Side-chain substitutions in a nanobody against a pyridoxamine 5'-phosphate oxidase domain protein

The site posed a problem of mixed chemistry: aromatic and aliphatic side chains lay among charged residues and loop backbone, so a binder had to cover nonpolar surface without stranding polar groups away from water. The target was a pyridoxamine 5'-phosphate oxidase N-terminal domain-containing protein from Actinomycetota, and the binder was a nanobody (VHH).

Target sequence: MGIELTQEVSGRLASDHYGWLTTVAKSGQPVPRLIWFYFDGADLTVYSMPKAAKVAHILQRPHVSLNLDSDGNGGGIIVVGGTADVAATDVDCREDEPYWAKYRDDAAEFGLTEAMASYSTRLKITPTRVWTTPTG

Starting nanobody: DVQLVESGGGLVQAGGSLRLSCAASGFTGVTVPQYWGRQAPGKGREWVSGIFGQDGPPAYASSVKGRFTISRDNAKNTLYLQMNNLKPEDTALYYCAKLIITDRRPRAYWGQGTQVTVSS

Modelled complex:
């Protein structure tokens, strides 16, 4: 079951290109990493390499956290708590039009357009909680 | 000062091997992707192999998978590319790249490259 998000939160999820996704390892250790994500108004889509640790973590421990950058002064904080599922395997994220529209220029700038073929596992994150701190 | 310096290129016969190194210095941010690319004469840049993030596995372009192995030594700030069973079509300038998160945005840095020439 998803949650209703404010216009501010939804706007940041639509516009921000990077977030820190935390998954929980078998040991119980939370592990953050920087990811790309697309927010469709309800859920977030993340593409991963099939053998990445985050995929193994989510299959056993689906509760995750995603935080966006602060404003640099301890404000503008958004943390999304939710659950993650593997939504598809062996797909090409560059064929996901809304996702690729968001990231194709970044990929080209970094010389990573061809490398993105390796990100063939689609994850879906369903938000269930949000914590915010307003801009200062 | 941010620098990436490649070494280990040279002339090798088809079927041979080379090991490339990319020494990094002057980086103060969080490292996310590190990769090797190459550019053959008269052609565009081609991504070859990369290590993406702390917990991501290595990835390879289809043209090199099974023949090339990427690795890194974080203590030495050095990225490696072991190239086996080299073919004439592997002839190119090989360069390394590093994406660094500083000031909340990534920046890409590239080396000057090291030439690999594979004779038939």
């Amino acid at each position: 079951m998803g949650i209703e998000l404010t216009q501010e939160v939804s706007g940041r999820l639509a516009s921000d290109h990077y977030g820190w996704l935390t998954t929980v390892a078998k040991s119980g250790q939370p592990v953050p990493r920087l990811i790309w994500f697309y927010f469709d108004g309800a859920d977030l889509t993340v593409y991963s390499m099939p053998k990445a640790a985050k995929v193994a973590h989510i299959l056993q421990r689906p509760h995750v956290s995603l935080n966006l950058d602060s404003d640099g002064n301890g404000g503008g904080i958004i943390v999304v708590g939710g659950t993650a599922d593997v939504a598809a395997t062996d797909v090409d994220c560059r064929e996901d039009e809304p996702y690729w529209a968001k990231y194709r220029d970044d990929a080209a700038e970094f010389g990573l357009t061809e490398a993105m073929a390796s990100y063939s596992t689609r994850l879906k994150i369903t938000p269930t909680r949000v914590w915010t701190t307003p801009t200062g | 000062d941010v620098q990436l310096v490649e070494s280990g290129g040279g002339l090798v016969q088809a079927g041979g091997s080379l090991r490339l190194s990319c020494a990094a210095s002057g980086f103060t941010g969080v490292t996310v992707p590190q990769y090797w690319g190459r550019q053959a004469p008269g052609k565009g840049r081609e991504w070859v192999s990369g290590i993406f993030g702390q917990d991501g596995p290595p990835a390879y372009a289809s043209s090199v998978k099974g023949r090339f192995t990427i690795s890194r030594d974080n203590a030495k700030n050095t990225l490696y590319l072991q190239m086996n069973n080299l073919k004439p079509e592997d002839t190119a300038l090989y360069y390394c790249a590093k994406l660094i998160i500083t000031d909340r945005r990534p920046r890409a840095y590239w080396g000057q490259g090291t030439q690999v020439t594979v004779s038939s």

All structures and outcomes here were computed predictions, and none came from an experiment. Residues were numbered sequentially along each chain, without an antibody numbering scheme. Each mutant was made from, and compared with, the working design, meaning the best nanobody up to that point.

1. The first mutant carried tyrosine in place of Ala59 in CDR2 and threonine in place of Arg104 in CDR3. Its predicted binding trailed that of the starting design. Ala59 had rested against target Met49, while Arg104 had contacted target Asp69 and hydrogen-bonded to the backbone of Ser70. The mutant could not be placed reliably on the target, so its contacts offered no explanation, and neither substitution was kept.

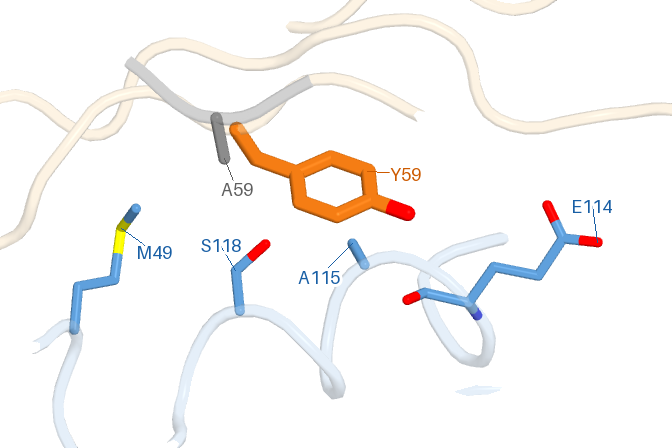
Tyrosine in place of Ala59, laid onto the earlier pose near target Met49, Glu114, Ala115 and Ser118, with the old side chain gray, the new one orange and target residues blue. These views use one predicted model apiece and draw its polar contacts as dashes; the text counts only contacts that most of the models share.

2. With leucine in place of Pro106 in CDR3, predicted binding went up sharply. Proline had lain against target Tyr18 and Phe110, whereas leucine met Trp36 and Phe110. Binder Ile101 also gained target Tyr18 and Trp20, and framework Trp47 gained target Glu114. The longer, more flexible residue probably fitted this aromatic patch better and let the loop settle against it. This mutant became the working design.

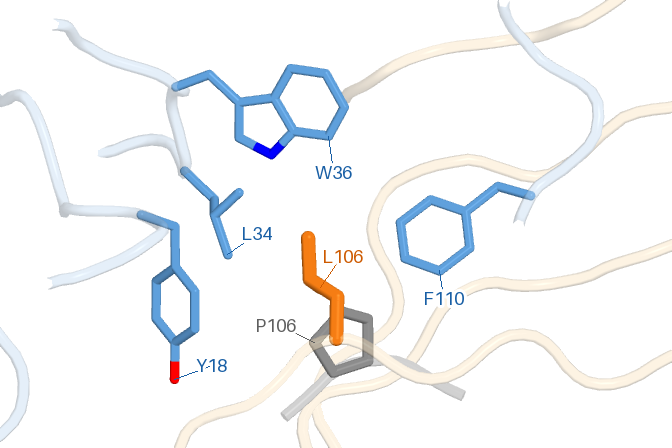
Leucine in place of Pro106, with target Tyr18, Leu34, Trp36 and Phe110.

3. When alanine was put in place of Tyr35 in CDR1 and isoleucine in place of Pro58 in CDR2, modelled recognition deteriorated severely. Tyr35 had hydrogen-bonded to the backbone of target Phe110 and covered Leu112, and alanine did neither. Pro58 had only grazed target Met49, and isoleucine found no lasting contact. Losing the tyrosine seemed the likelier cause, although it was not tested alone. The pair was discarded.

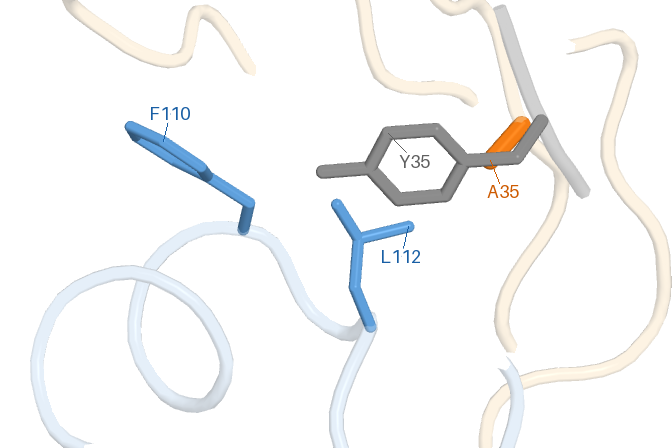
Alanine in place of Tyr35, beside target Phe110 and Leu112.

4. Threonine in place of Gln34 in CDR1, with valine in place of Pro57 in CDR2, left the nanobody on par with the working design in predicted binding. Position 34 made no stable contact in either form. Valine retained proline's contact with target Met49 but not Lys51. Binder Asp55 exchanged its salt bridge to target Arg33 for a hydrogen bond to the Ala53 backbone, so gains and losses may have balanced. The working design stood.

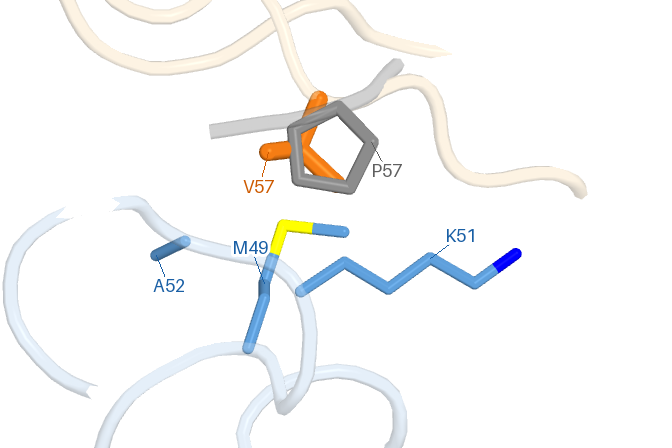
Valine in place of Pro57, near target Met49, Lys51 and Ala52.

5. The computed effect of arginine in place of Leu99 and tryptophan in place of Arg104, both in CDR3, was strongly detrimental. Leu99 had leaned on target Phe110, and Arg104 had touched target Asp69 close to the like-charged Arg12. No dependable pose emerged for the mutant. A charge beside the phenyl ring or extra bulk at 104 could have interfered, but both ideas remained conjecture, and the pair was dropped.

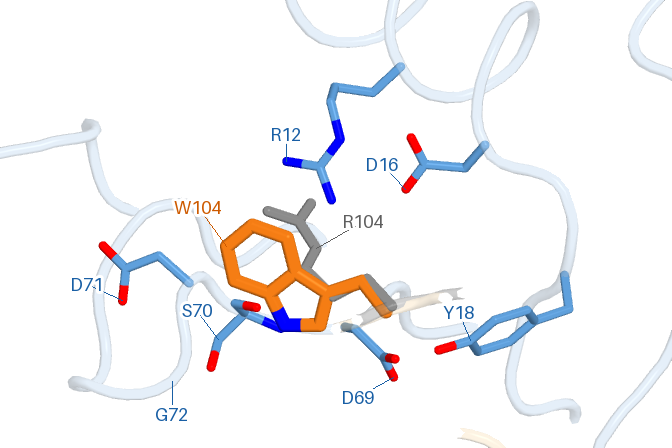
Tryptophan in place of Arg104, laid onto the earlier pose near target Arg12, Tyr18 and Asp69 to Gly72.

6. With leucine swapped in for Arg104 and valine for Ala108 in CDR3, the nanobody ended up a weaker predicted binder. Leu104 still touched target Asp69, carried no charge to oppose Arg12, and hydrogen-bonded through its backbone to Tyr18. Val108 met target Phe110, as alanine had. These contacts did not account for the decline, and neither substitution was carried forward.

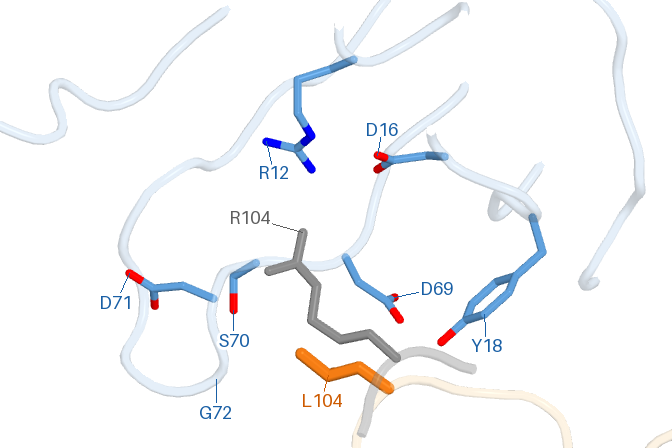
Leucine in place of Arg104, with target Arg12, Asp16, Tyr18 and Asp69 to Gly72.

7. Predicted binding by the mutant with lysine in place of Arg104 resembled that of the working design. Lysine preserved the positive charge and the contact with target Asp69, and it hydrogen-bonded to the Ser70 backbone. Arginine's guanidinium group therefore appeared dispensable beside this acidic loop, but lysine offered no clear advantage and Arg104 stayed.

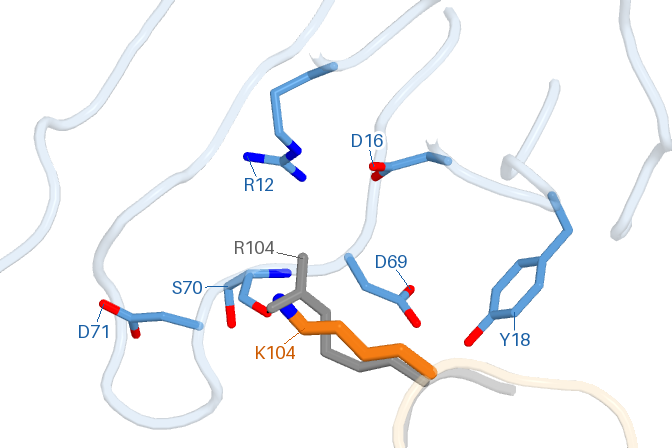
Lysine in place of Arg104, near target Arg12, Asp69 and Ser70.

8. With arginine in place of Phe52 in CDR2, computed binding went down steeply. The phenyl ring had sat among target Leu112, Ala115 and Tyr119. Arginine reached Met49 and hydrogen-bonded to Tyr119, but gave up the two aliphatic residues, and binder Trp47 and Asp55 each lost some packing. A hydrogen bond apparently could not repay the cost of bringing a charge into this largely nonpolar patch. Phe52 was retained.

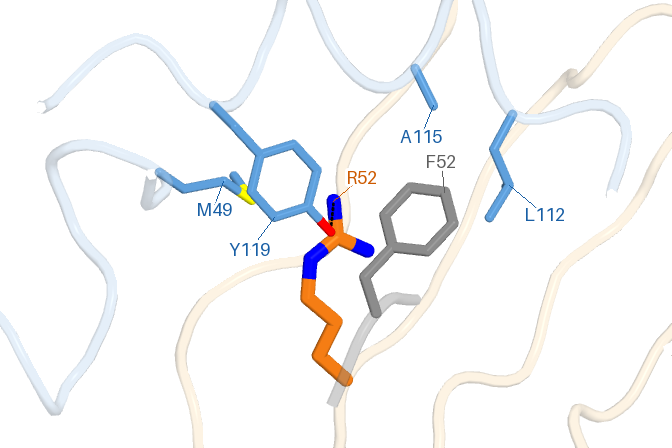
Arginine in place of Phe52, among target Met49, Leu112, Ala115 and Tyr119.

9. When methionine stood in place of Asp55 in CDR2, predicted recognition deteriorated. Aspartate had formed salt bridges with target Arg33 and Lys54 and hydrogen bonds with the backbone of Ala53 and Lys54. Methionine lay against target Arg33 and Leu34 and made a backbone hydrogen bond to Lys54, while binder Phe52 slipped off target Leu112 and Ala115. A short, acidic side chain seemed better matched to this polar edge, and Asp55 stayed.

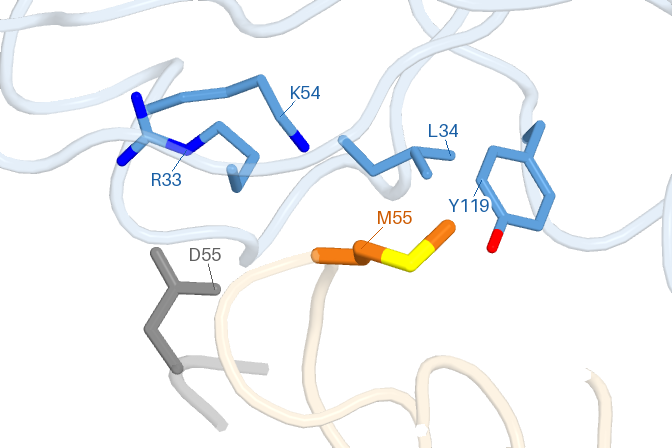
Methionine in place of Asp55, with the old binder laid onto the new pose near target Arg33, Leu34, Lys54 and Tyr119.

10. Alanine in place of Pro33 in CDR1, together with valine in place of Pro57, made the nanobody superior to the working design in modelled binding. Position 33 had no steady contact before or after. Valine kept target Met49 and touched Ala52 instead of Lys51. Binder Asp55 again traded its salt bridge with target Arg33 for a bond to the Ala53 backbone, and binder Arg104 moved away from target Arg12 and bonded through its backbone to Tyr18. Since the same valine had brought no gain in mutant 4, removing Pro33 may have helped by relaxing CDR1, though neither substitution was isolated. Both entered the working design.

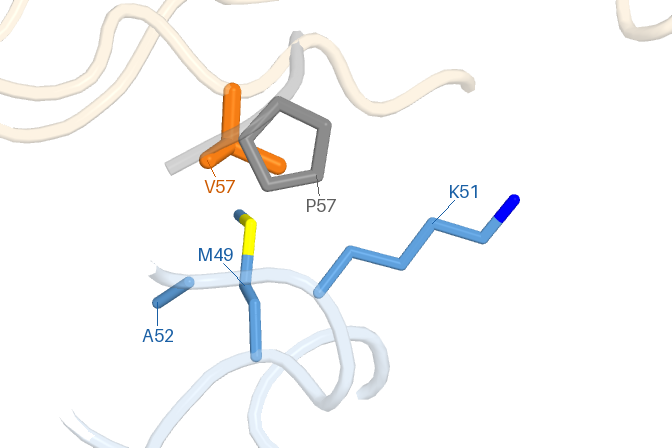
Valine in place of Pro57, alongside target Met49, Lys51 and Ala52.

11. The effect of tyrosine in place of Leu99 on predicted binding was severely detrimental. Like leucine, tyrosine contacted target Phe110, and it added a hydrogen bond to that residue's backbone and contact with Leu112. However, binder Leu106 lost its hold on target Phe110. The larger ring probably disturbed the packing around that side chain, at a cost the new contacts did not cover. Leu99 was kept.

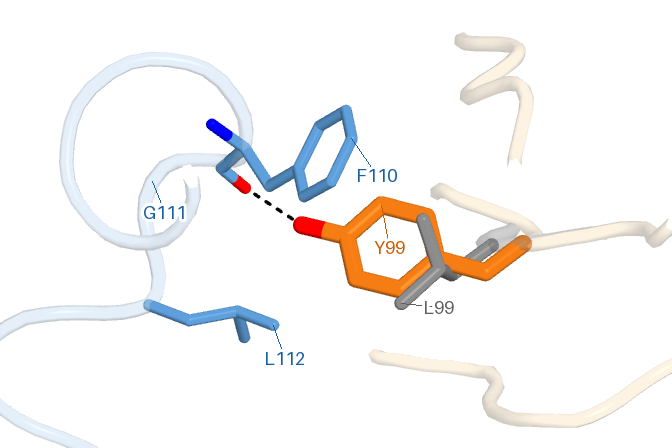
Tyrosine in place of Leu99, beside target Phe110, Gly111 and Leu112.

12. With threonine in place of Val32 in CDR1 and leucine in place of Ala108, the nanobody was predicted to bind much like the working design. Threonine only brushed target Leu34, which valine had contacted firmly. Leu108 kept alanine's contact with target Phe110, but the binder's framework Trp110 lost its own, suggesting that one side chain had merely displaced another. Neither substitution was adopted.

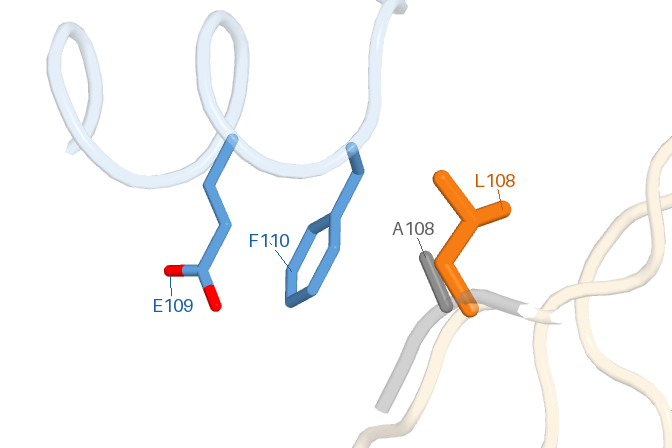
Leucine in place of Ala108, next to target Glu109 and Phe110.

13. The next mutant had isoleucine in place of Val30 in CDR1 and tyrosine in place of Ile101 in CDR3. Its computed binding surpassed that of the working design. Ile30 reached target Trp20, whereas valine had made no steady contact. Tyr101 preserved isoleucine's contacts with target Tyr18, Trp20 and Leu34 and added a hydrogen bond to Asp69. Both the longer aliphatic chain and the ring with a polar tip were plausible contributors, and their shares could not be separated. Both joined the working design.

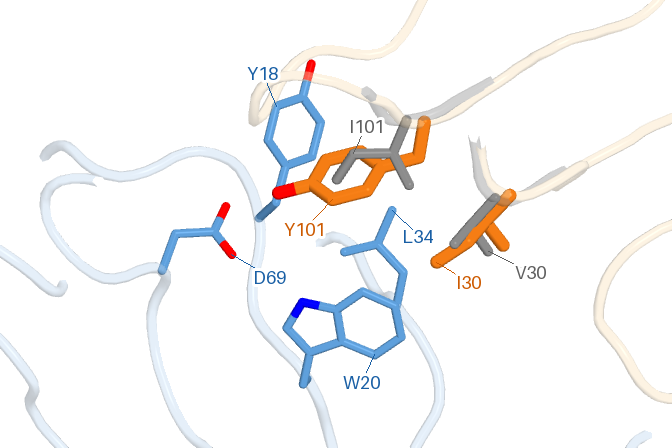
Tyrosine in place of Ile101 and isoleucine in place of Val30, with target Tyr18, Trp20, Leu34 and Asp69.

14. With glutamate in place of Gln54 in CDR2 and leucine in place of Ala108, predicted binding stayed flat. Glutamine had only skimmed target Val31, Pro32 and Arg33, while glutamate formed a salt bridge with Arg33. Leu108 again touched target Phe110 as binder Trp110 lost that contact. The ion pair may have gained little more than it cost in lost hydration. The working design was unchanged.

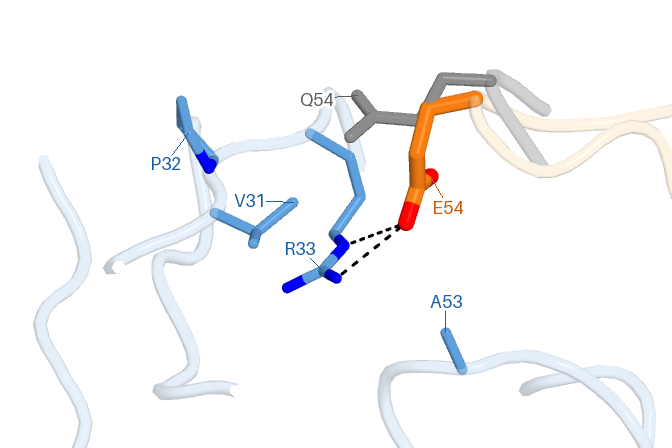
Glutamate in place of Gln54, near target Val31, Pro32, Arg33 and Ala53.

15. When glutamate was put in place of both Gln54 and Pro58, modelled recognition continued essentially unaltered. Glu54 again paired with target Arg33, and position 58 made no lasting contact as either residue. A second neutral outcome, with a different accompanying substitution, supported the inference that this salt bridge added little. Neither glutamate was kept.

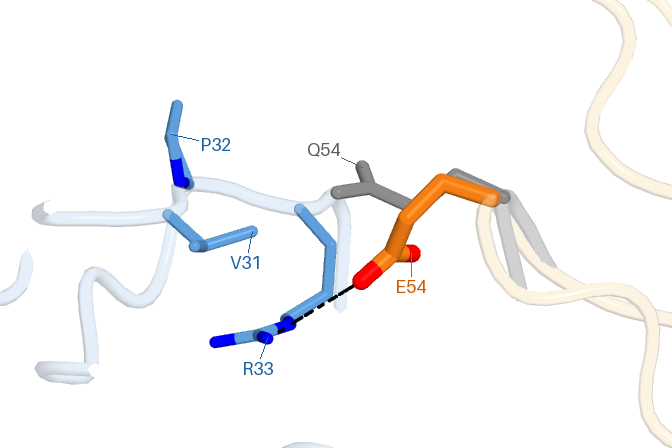
Glutamate in place of Gln54, beside target Val31, Pro32 and Arg33.

16. Tyrosine in place of Arg104 left the nanobody level with the working design in expected binding. The ring maintained arginine's contact with target Asp69 and extended to Gly72. A positive charge thus seemed unnecessary here, even beside an aspartate, and there appeared to be room for an aromatic ring. Arg104 remained.

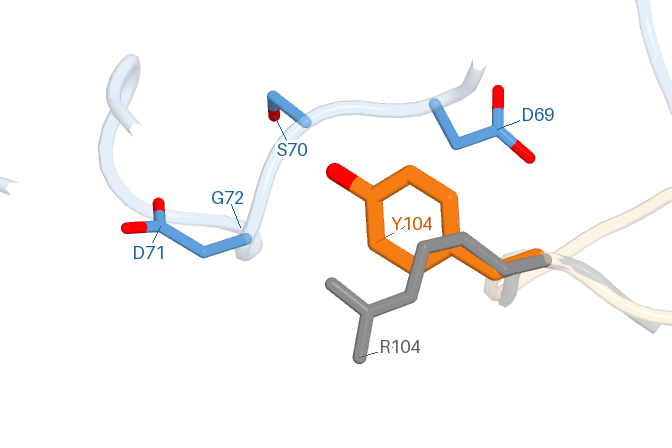
Tyrosine in place of Arg104, along target Asp69, Ser70, Asp71 and Gly72.

17. The predicted effect of leucine in place of Gln54 was neutral. Glutamine had made glancing contact with target Val31, Pro32 and Arg33, and leucine merely brushed the latter two. With amide, acidic and nonpolar side chains all faring alike, the position appeared peripheral. Gln54 was left in place.

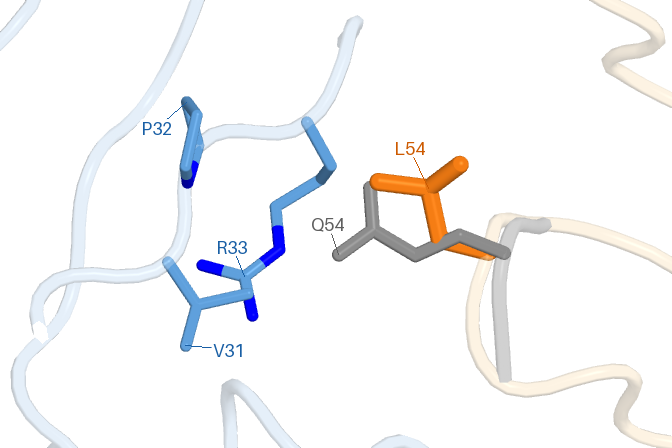
Leucine in place of Gln54, near target Val31, Pro32 and Arg33.

18. With valine swapped in for Phe52, the nanobody ended up a weaker binder in the prediction. Phenylalanine had spanned target Met49 and Leu112, whereas valine touched Met49 and Tyr119. Like arginine earlier, it lost Leu112, which suggested that the position needed the ring's size and shape as well as its nonpolar character. The substitution was not kept.

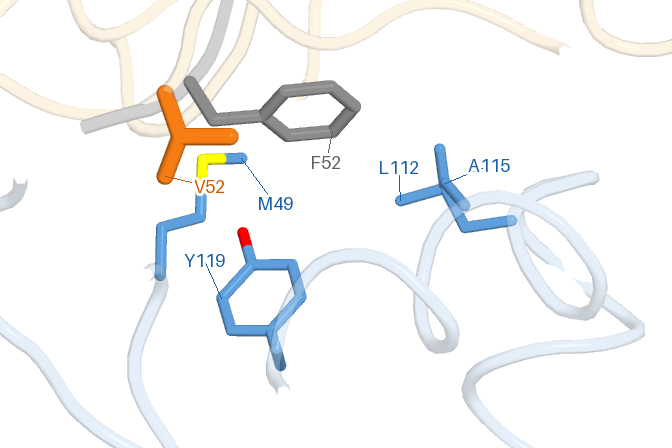
Valine in place of Phe52, among target Met49, Leu112, Ala115 and Tyr119.

The best design overall was mutant 13, which carried isoleucine in place of Val30, alanine in place of Pro33, valine in place of Pro57, tyrosine in place of Ile101 and leucine in place of Pro106. Its predicted binding was far better than that of the starting nanobody, and its interface was modelled with confidence.

Final nanobody: DVQLVESGGGLVQAGGSLRLSCAASGFTGITVAQYWGRQAPGKGREWVSGIFGQDGVPAYASSVKGRFTISRDNAKNTLYLQMNNLKPEDTALYYCAKLIYTDRRLRAYWGQGTQVTVSS

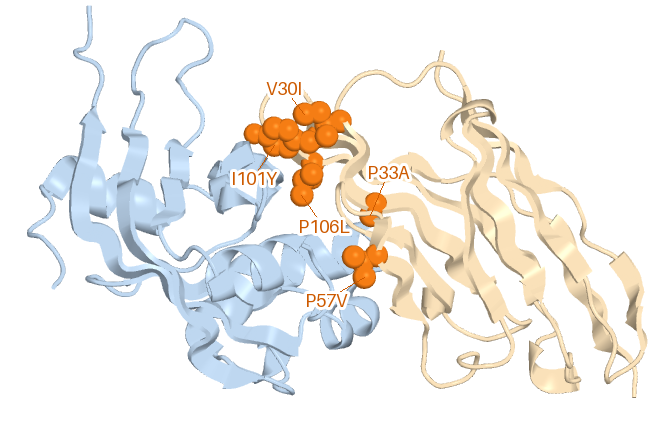
The whole final complex, with the target pale blue, the binder pale orange and the side chains that differ from the start as orange spheres.

The predictions favored a binder that covered the target's aromatic residues with well-fitted hydrophobic side chains. In CDR3, that meant leucine at 106 against target Tyr18, Leu34, Trp36 and Phe110, and leucine at 99 against Phe110. Binder Tyr101 and Ile30, favored as a pair, covered target Trp20, with the tyrosine also bonding to Asp69. Binder Tyr35 similarly combined packing with a hydrogen bond, at target Leu112 and the Phe110 backbone. In CDR2, the predictions preferred phenylalanine at 52 for target Met49 and Leu112, and aspartate at 55 for the backbone around target Ala53. Binder Ala33 and Val57 were favored together over the two prolines, and framework Trp47 rested on target Glu114 and Ala115.

The predictions disfavored arginine or valine at binder position 52, methionine at 55, tyrosine at 99 and, less certainly, alanine at 35. Position 54 was tolerant, and 104 accepted lysine or tyrosine, although double mutants with threonine, tryptophan or leucine there fared worse. An added hydrogen bond or salt bridge did not by itself ensure better predicted binding, least of all when packing on target Phe110 or Leu112 was lost in exchange.